A binder for this site on PqqD, the pyrroloquinoline quinone biosynthesis peptide chaperone from Actinomycetes, had to cover hydrophobic side chains from helices and a strand while accommodating the charged and polar groups among them. The binder was an antibody Fv. All structures and binding outcomes here came from computational prediction, not measurement.

Target: MDESSRPELTPHVRVTFDRVREQHLLLAPEAVSVLNPTGAAVLELCDGRRSVAEIVEELRGRYEHVPPDEVAQFLARLVGKRYLEVRDA

Starting Fv: VH: EVQLLESGPELVRLGASVKVSCKASGYTFTDYIMYWVKQSHGKSLEWIGYIDPYDGDTSYNQKFKGKATLTVDKSSSTAFMHLNSLTSEDSAVYYCARALGLITDFGAMGYWGQGTSVTVSS VL: DIVMTQAAPSVPVTPGESVSISCRSSKSLEDIFVPNRFYWFLQRPGQSPQLLIYRASDRFSGVPDRFSGSGSGTAFTLRISKVEAEDVGVYYCMQSLQLPFTFGGGTKLDVK

Co-folded model of the target and the binder:
Amino acid sequence: MDESSRPELTPHVRVTFDRVREQHLLLAPEAVSVLNPTGAAVLELCDGRRSVAEIVEELRGRYEHVPPDEVAQFLARLVGKRYLEVRDA
Amino acid sequence: EVQLLESGPELVRLGASVKVSCKASGYTFTDYIMYWVKQSHGKSLEWIGYIDPYDGDTSYNQKFKGKATLTVDKSSSTAFMHLNSLTSEDSAVYYCARALGLITDFGAMGYWGQGTSVTVSS
Amino acid sequence: DIVMTQAAPSVPVTPGESVSISCRSSKSLEDIFVPNRFYWFLQRPGQSPQLLIYRASDRFSGVPDRFSGSGSGTAFTLRISKVEAEDVGVYYCMQSLQLPFTFGGGTKLDVK
């Protein structure tokens, strides 16, 4: 995924917190998947207005070492599953 | 060099509490989730919970809620597990383990401490 | 909670032979992020557990290629080709599809 791409969660996909199991979830019409806190934080930044480069930069406020390839691969997988859309790429 | 160095063996009385430490080195402590695992008497492994060292956010296996409390000290790169109201069932080896990656592979415990033996005596 | 079952508590093996260790889960471990939220760990005598396999089939750094993982969904296998004396220990499976993470009961590799 290109660093200039601007990912956004599709309308049927949400990130939420399950208080019973204390876990972050990606909810989609056909799938539920557990996210680690970092993955949840990344997806909360996917608003169609931030580029991948900007998402990585925001994460650097939280993490000293942010591997850009890991972020890009994570997002690309969700685009391939149609849980993310890319605007103006 | 990712290393997790746990505190030494503990012999404690019934009803007391104990604090196990896990000092991290060779990486940026606040970047990775820390897990805790219990191993009773060289047998089954049980996941206790995790702590995010960045903000202290925790998640516990329901079995250990009220028994274990996970904390961190960022300045010393050390994770702690506090066990209260000890019973003979709490006698075990306790491990800390670091997440493999930042975002993906949640649950992948790539690096483990040496283990801390806790023995509860009457 | 997801139950992880290792039906064999031990498996005897002669050095140089190949062996397979099985694990089943009470629920499919397939996931949208990775093929399967499934792991193999080895605990050698007197040591802490060490990660061997993640994503059901990916070897962790430094793990010899005589270790291979396979399977998907609810049934998984660890294969060890040309077993060496250092492979002695207990092999645990684990799932991370949902919290709490859960381990199998372990399978001891009994090297004769």
């Amino acid at each position: 995924m290109d660093e200039s791409s601007r990912p956004e969660l599709t309308p049927h996909v949400r990130v939420t917190f399950d208080r019973v199991r204390e876990q972050h979830l990606l909810l989609a019409p056909e799938a539920v998947s557990v996210l680690n806190p970092t993955g949840a934080a990344v997806l909360e930044l996917c608003d169609g207005r931030r580029s991948v480069a900007e998402i990585v930069e925001e994460l650097r406020g939280r993490y000293e070492h942010v591997p850009p390839d890991e972020v890009a691969q994570f997002l690309a997988r969700l685009v391939g599953k149609r849980y993310l859309e890319v605007r103006d790429a | 060099e990712v290393q997790l160095l746990e505190s030494g063996p503990e012999l404690v009385r019934l009803g007391a509490s104990v604090k196990v430490s896990c000092k991290a080195s060779g990486y940026t402590f606040t970047d990775y989730i820390m897990y805790w695992v219990k191993q009773s008497h060289g047998k089954s492994l049980e996941w206790i919970g995790y702590i995010d060292p960045y903000d202290g956010d925790t998640s516990y296996n329901q079995k250990f809620k009220g028994k274990a409390t996970l904390t961190v000290d960022k300045s010393s790169s050390t994770a702690f597990m506090h066990l209260n109201s000890l019973t003979s069932e709490d006698s075990a080896v306790y491990y800390c383990a670091r997440a493999l990656g930042l975002i993906t592979d949640f649950g992948a415990m790539g690096y483990w401490g040496q283990g801390t033996s806790v023995t509860v005596s009457s | 909670d997801i139950v992880m079952t290792q039906a064999a508590p031990s498996v005897p093996v002669t050095p140089g032979e190949s062996v397979s260790i099985s694990c089943r889960s009470s629920k499919s471990l397939e996931d949208i992020f990775v093929p399967n939220r499934f792991y193999w760990f080895l605990q050698r005598p007197g040591q802490s557990p060490q990660l061997l396999i993640y994503r059901a089939s990916d070897r962790f750094s430094g793990v010899p290629d005589r270790f291979s993982g396979s399977g998907s969904g609810t049934a998984f296998t660890l294969r060890i080709s040309k077993v060496e004396a250092e492979d002695v220990g207990v092999y645990y499976c684990m799932q991370s599809l949902q919290l709490p993470f859960t381990f199998g009961g372990g399978t001891k590799l009994d090297v004769k």

Numbering runs sequentially along each chain. Binder residues are marked heavy-chain or light-chain, and unmarked residues are the target's. Each design was built on and compared with the best so far, called the reference.

The first design combined heavy-chain Asp55Lys and Phe106Ser with light-chain Ile32Leu and Arg37Tyr. Heavy-chain Phe106, in CDR-H3, had covered Val34, Leu35 and Asn36, and light-chain Ile32, in CDR-L1, had met Leu26, Ser33, Leu78 and Tyr83. The other two had grazed Arg62 and Val34, respectively. After these swaps, the Fv was predicted to bind more loosely. No reliable pose emerged, leaving the cause open.

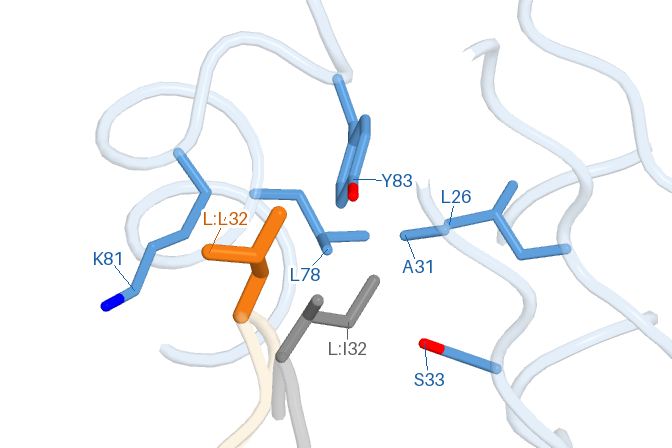
Light-chain Ile32Leu near target Leu26, Ser33, Leu78 and Tyr83, with the old side chain gray, the new one orange and target residues blue. Throughout, dashed lines are the polar contacts of just the one model drawn; the description keeps to bonds found in a majority of the models.

Heavy-chain Phe106Pro replaced the same ring, alongside light-chain Val34Ile and Gln98Ser, at positions marginally touching Arg77 and the Arg21/Gln23/Val34 patch, respectively. Prediction placed this design far below the reference. Its pose was uncertain, though losing the ring was a plausible cost.

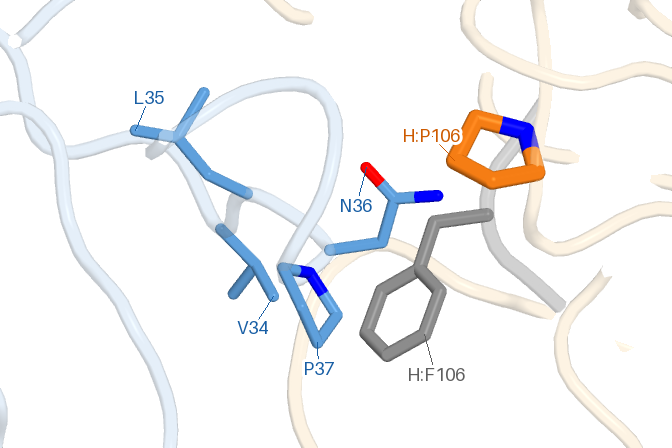
Heavy-chain Phe106Pro beside target Val34, Leu35, Asn36 and Pro37.

Heavy-chain Gly101Ser changed a CDR-H3 residue that only brushed Glu70. The variant was predicted to bind far better and became the reference. Serine also just brushed Glu70, and some contacts elsewhere disappeared, so contacts did not explain the gain. Replacing flexible glycine may have steadied the loop.

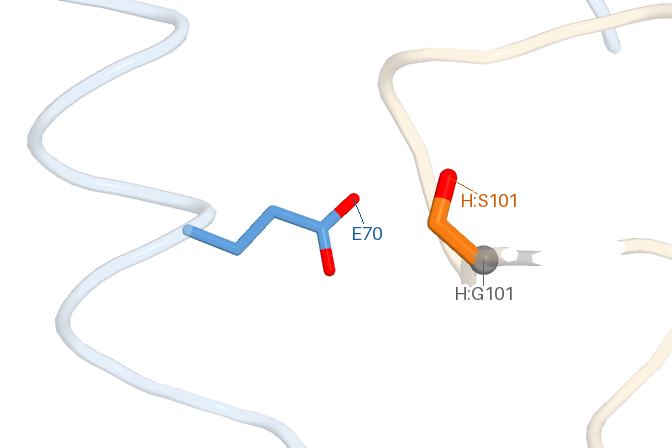
Heavy-chain Gly101Ser beside target Glu70.

Next came heavy-chain Tyr50Leu, Ile103Phe and Phe106Ala with light-chain Ile32Tyr. Heavy-chain Tyr50 had rested on Pro37 and heavy-chain Ile103 against Thr38, Glu70, Val71 and Phe74, while the other two held the patches described above. The set hurt predicted binding badly. Heavy-chain Phe103 reached Val42 and Tyr63 but lost a backbone hydrogen bond to Asn36. Heavy-chain Ala106 kept only Asn36, heavy-chain Leu50 scarcely met Pro37, and light-chain Tyr32 touched just Ala31 and Tyr83. These losses probably outweighed the added reach.

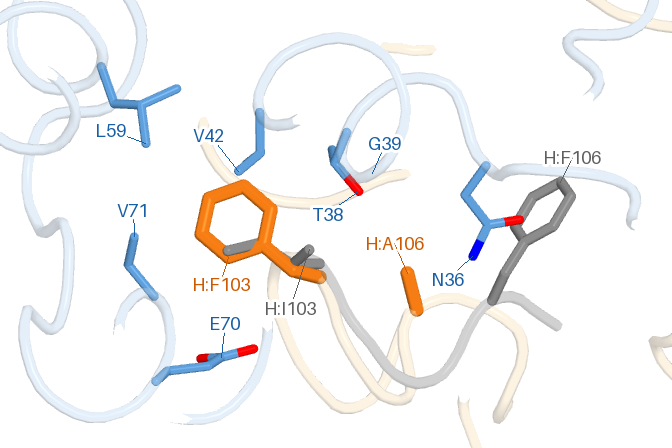
Heavy-chain Ile103Phe and Phe106Ala near target Asn36, Thr38, Val42, Glu70 and Val71.

Light-chain Ile32Val, Phe33Val and Leu99Pro followed. The first two residues had together covered Leu26, Ser33, Leu35, Phe74, Leu78 and Tyr83, and the third, in CDR-L3, had touched Gln23. With these swaps the Fv was expected to bind tighter, and all three were carried forward. The valines kept their backbone hydrogen bonds to Arg77 but packed only against Tyr83 and Phe74, while the proline added Val34. Smaller side chains may have let CDR-L1 settle more easily, although no swap was isolated.

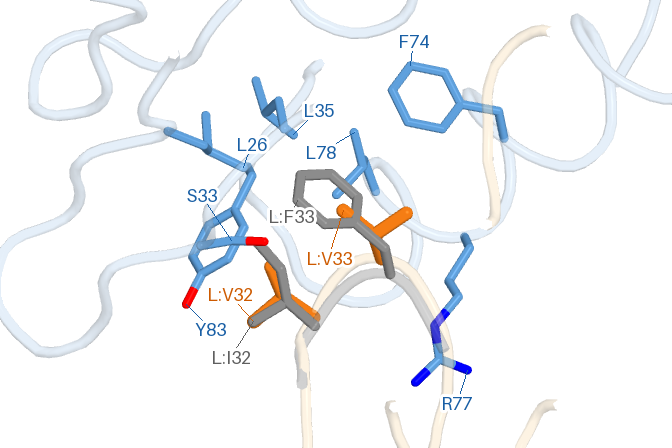
Light-chain Phe33Val and Ile32Val near target Phe74, Arg77, Leu78 and Tyr83.

Heavy-chain Leu102Val, Ile103Asn and Thr104Pro were paired with light-chain Val32His. The three CDR-H3 residues had shared backbone hydrogen bonds to Asn36, Thr38 and Glu70 and packed from Tyr63 to Phe74, and the valine had met Arg77 and Tyr83. The model put this design far beneath the reference, without a dependable pose. Asparagine probably suited the hydrophobic surface poorly, and proline has no backbone NH to offer Glu70.

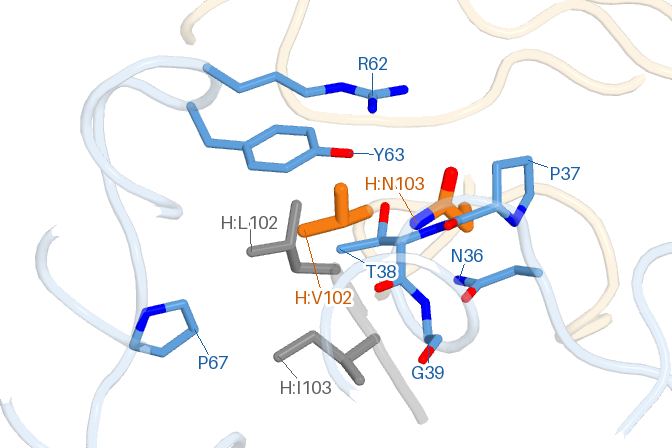
Heavy-chain Ile103Asn and Leu102Val laid onto the earlier design's pose, near target Asn36, Thr38 and Tyr63.

Heavy-chain Leu102Ile came with light-chain Val32Ile, Val33Phe and Arg37Pro. The leucine had packed against Thr38, Tyr63, Val66 and Pro67, the valines against Tyr83 and Phe74, and the arginine had skirted Ser33 and Val34. The variant was computed to bind much worse. CDR-L1 regained broad packing, but the proline made no lasting contact, and heavy-chain Ile102 lost its backbone bonds to Asn36 and Glu70. Branching close to the backbone may have displaced CDR-H3.

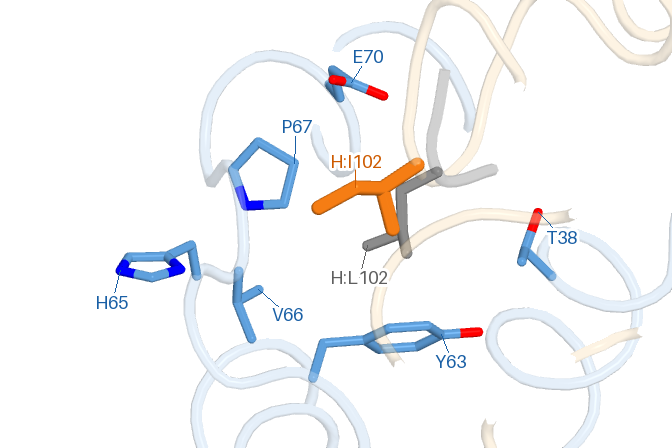
Heavy-chain Leu102Ile near target Thr38, Tyr63, Val66, Pro67 and Glu70.

The next design held heavy-chain Tyr54Glu, Thr58Gly and Phe106Tyr with light-chain Pro99Ser. In that order, the old residues had leaned on Arg62, grazed Glu22, covered Val34 through Asn36, and met Gln23 and Val34. Predicted binding suffered heavily. Heavy-chain Glu54 formed a salt bridge with Arg62 as heavy-chain Asp52 lost its own, and heavy-chain Tyr106 kept the ring contacts. Light-chain Ser99 traded packing for backbone bonds to Arg21 and Gln23. These exchanges did not readily explain so large a drop.

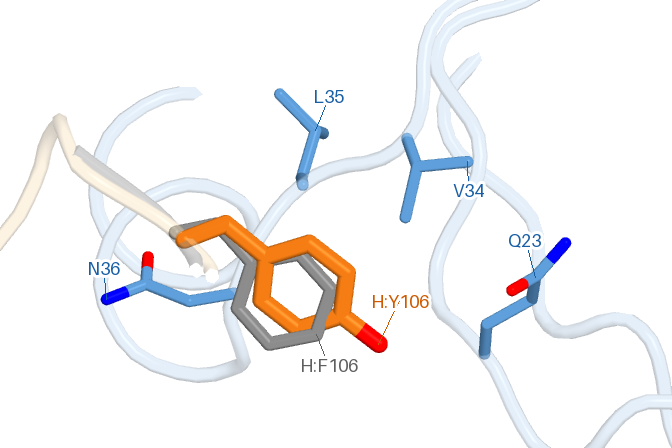
Heavy-chain Phe106Tyr beside target Gln23, Val34, Leu35 and Asn36.

Heavy-chain Thr28Gly, Ile33Leu, Tyr50Phe and Leu102Gly were tried together. The threonine had hydrogen-bonded to Glu64, the isoleucine had packed on Pro37, the tyrosine had brushed Glu22 and Pro37, and the leucine had lain against Thr38 and the Tyr63 loop. The resulting Fv was predicted to bind far more loosely. Heavy-chain Leu33 still met Pro37, but heavy-chain Gly102 retained only a backbone bond to Thr38, and the other two made little or no contact. Stripping the CDR-H3 side chain was a likely contributor.

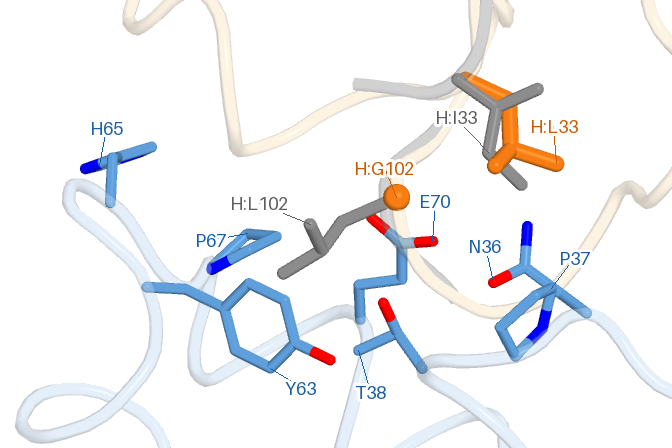
Heavy-chain Leu102Gly and Ile33Leu near target Pro37, Thr38, Tyr63 and Glu70.

Heavy-chain Leu102Gln and Thr104Val were combined with light-chain Asp31Gly. Besides the leucine's packing, the threonine had hydrogen-bonded to Glu70 and the aspartate to Ser33 and Arg77. Prediction ranked the design well below the reference and gave no trustworthy pose. Removing two hydrogen-bonding side chains while making a packing residue polar could account for that.

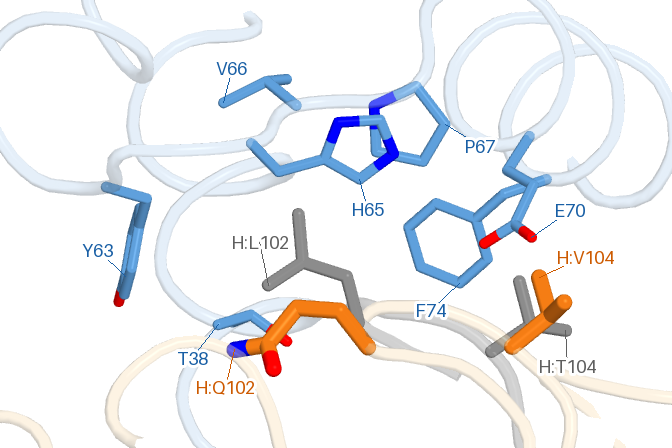
Heavy-chain Leu102Gln and Thr104Val near target Thr38, Tyr63, Glu70 and Phe74.

Light-chain Asp31Leu, Val34Gln and Arg37Asn all fell in CDR-L1. The aspartate had bonded to Ser33 and Arg77, while the others sat at the fringe, near Arg77 and Ser33/Val34. This variant was modelled as binding much worse, with its placement unresolved. Leucine could not supply the side-chain bond to Ser33, which was one possible reason.

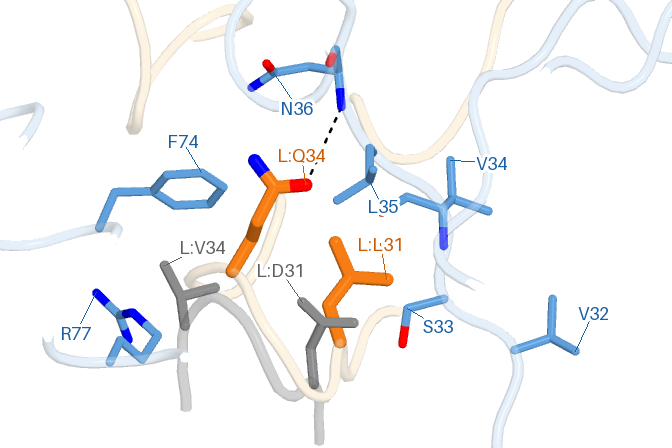
Light-chain Val34Gln and Asp31Leu near target Ser33, Val34 and Arg77.

Heavy-chain Asp52Phe, Asp55Asn and Asp57Ser, in CDR-H2, came with light-chain Phe60Ala. The first aspartate had formed a salt bridge with Arg62 and the second had grazed it, while the remaining two residues had no steady contact. The set helped predicted binding and became the reference. Heavy-chain Phe52 packed against Pro37, Thr38 and Tyr63, and the other new residues stayed clear of the target. Nonpolar packing may have been worth more than the salt bridge, though removing three negative charges could also have mattered.

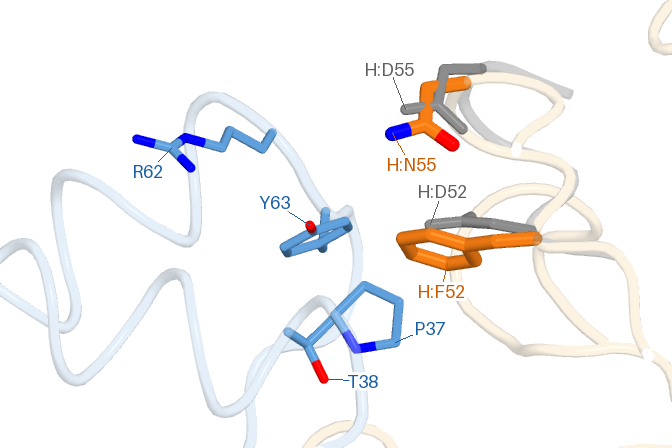
Heavy-chain Asp52Phe and Asp55Asn near target Pro37, Thr38, Arg62 and Tyr63.

Heavy-chain Phe106Pro was then tried alone, replacing the ring over Val34, Leu35 and Asn36. After this swap, the Fv was expected to bind far more loosely. Proline hardly reached Val34 and Asn36. The cost belonged to this one position, probably through lost packing, a constrained backbone or both.

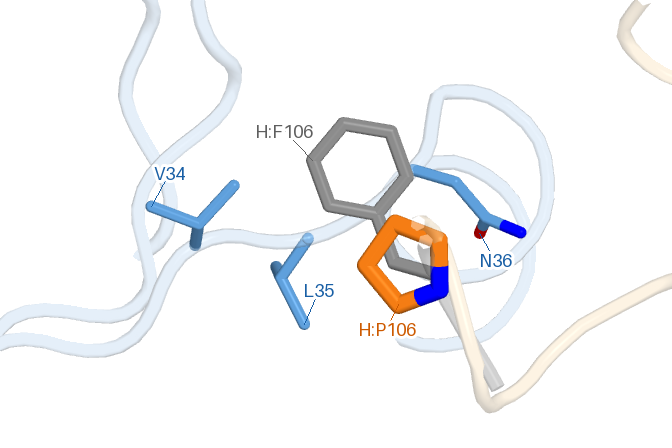
Heavy-chain Phe106Pro beside target Val34, Leu35 and Asn36.

Heavy-chain Thr28Ile, Tyr50His, Leu102Tyr and Phe106Leu followed. The old residues had, respectively, bonded to Glu64, brushed Glu22 and Pro37, packed against Thr38, Tyr63 and Val66, and covered Val34 through Asn36. The model placed the design far under the reference. The isoleucine packed on Glu64 and His65 without a hydrogen bond, and the histidine made no steady contact. Heavy-chain Tyr102 exchanged its Asn36 backbone bond for one to Glu70, and heavy-chain Leu106 missed Leu35. A shifted fit seemed likely, since heavy-chain Asp31 also lost contacts with Tyr63 and Glu64.

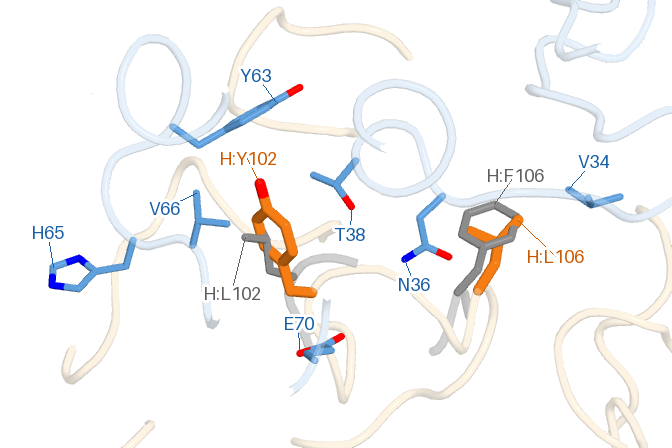
Heavy-chain Leu102Tyr and Phe106Leu near target Val34, Asn36, Thr38 and Tyr63.

Heavy-chain Thr28Glu altered the CDR-H1 residue that had packed against and hydrogen-bonded to Glu64. The variant was predicted to bind about equally, and the reference stayed. Glutamate kept the packing but replaced the bond with a like-charge approach, suggesting that this position contributed little.

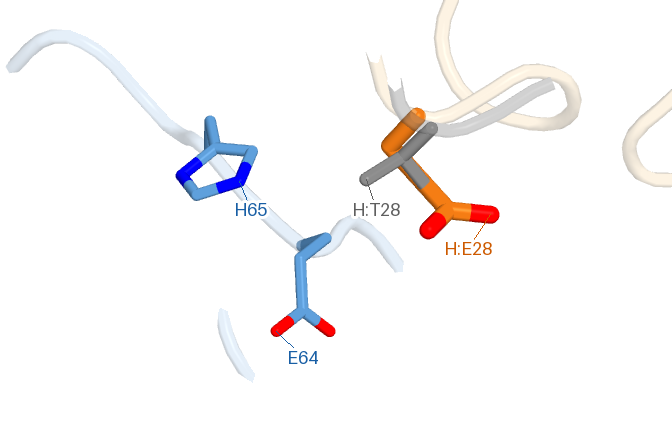
Heavy-chain Thr28Glu beside target Glu64 and His65.

Heavy-chain Phe52Ile replaced the ring lying against Pro37, Thr38 and Tyr63. It left predicted binding essentially unchanged and was not kept. Isoleucine touched only Pro37, while CDR-H3 gained contacts with Asn36 and Pro37. An aromatic ring was apparently unnecessary here.

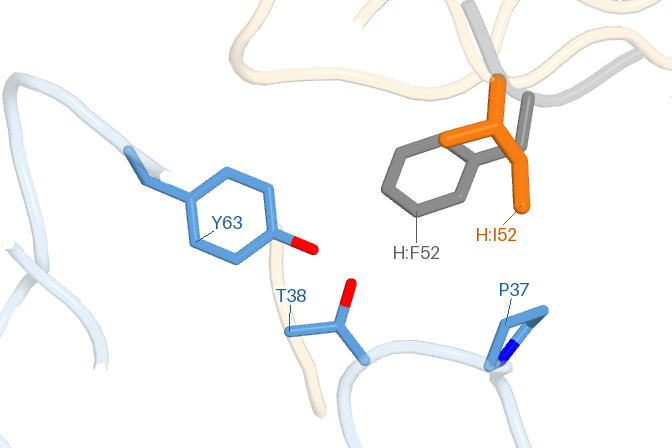
Heavy-chain Phe52Ile near target Pro37, Thr38 and Tyr63.

Heavy-chain Thr28Asn, Asp31Tyr and Phe52Asp were joined by light-chain Val33Phe. The threonine had met Glu64, the aspartate Tyr63 through His65, the phenylalanine Pro37, Thr38 and Tyr63, and the valine Phe74 and Arg77. With these swaps, computed binding was far weaker. The new tyrosine and phenylalanine packed broadly, but the asparagine scarcely reached Glu64, heavy-chain Asp52 met only Pro37, and heavy-chain Leu102 lost its bond to Thr38. A charge against Pro37 or added bulk may have unsettled the fit.

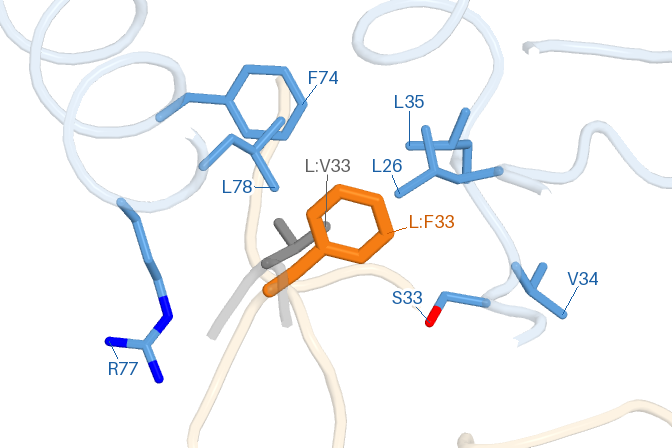
Light-chain Val33Phe near target Leu26, Ser33, Leu35, Phe74, Arg77 and Leu78.

The best design overall carried heavy-chain Asp52Phe, Asp55Asn, Asp57Ser and Gly101Ser with light-chain Ile32Val, Phe33Val, Phe60Ala and Leu99Pro. It was predicted to bind far better than the start, with a confidently modelled interface.

Final Fv: VH: EVQLLESGPELVRLGASVKVSCKASGYTFTDYIMYWVKQSHGKSLEWIGYIFPYNGSTSYNQKFKGKATLTVDKSSSTAFMHLNSLTSEDSAVYYCARALSLITDFGAMGYWGQGTSVTVSS VL: DIVMTQAAPSVPVTPGESVSISCRSSKSLEDVVVPNRFYWFLQRPGQSPQLLIYRASDRASGVPDRFSGSGSGTAFTLRISKVEAEDVGVYYCMQSLQPPFTFGGGTKLDVK

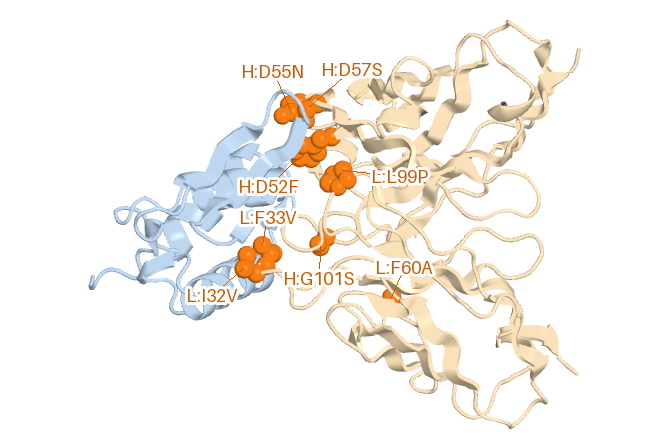
The whole final complex, with the target pale blue, the binder pale orange and side chains differing from the start as orange spheres.

The predictions favored a CDR-H3 whose backbone bonded to Asn36, Thr38 and Glu70. It carried heavy-chain Leu102 against Tyr63 and Val66, heavy-chain Ile103 against Val42, Val71 and Phe74, heavy-chain Thr104 at Glu70, and heavy-chain Phe106 over Val34 through Asn36. Single swaps supported serine over glycine at heavy-chain 101 and phenylalanine over proline at heavy-chain 106. They also showed latitude for either phenylalanine or isoleucine at heavy-chain 52, by Pro37, and for glutamate at heavy-chain 28.

On the weaker evidence of combined swaps, the predictions favored light-chain Asp31 at Ser33, compact valines at light-chain 32 and 33 with backbones bonded to Arg77, and light-chain Pro99 against Gln23 and Val34. They argued against replacing the hydrophobic CDR-H3 residues, removing the hydrogen-bonding side chains at heavy-chain 104 and light-chain 31, or adding bulk merely to touch more of the target.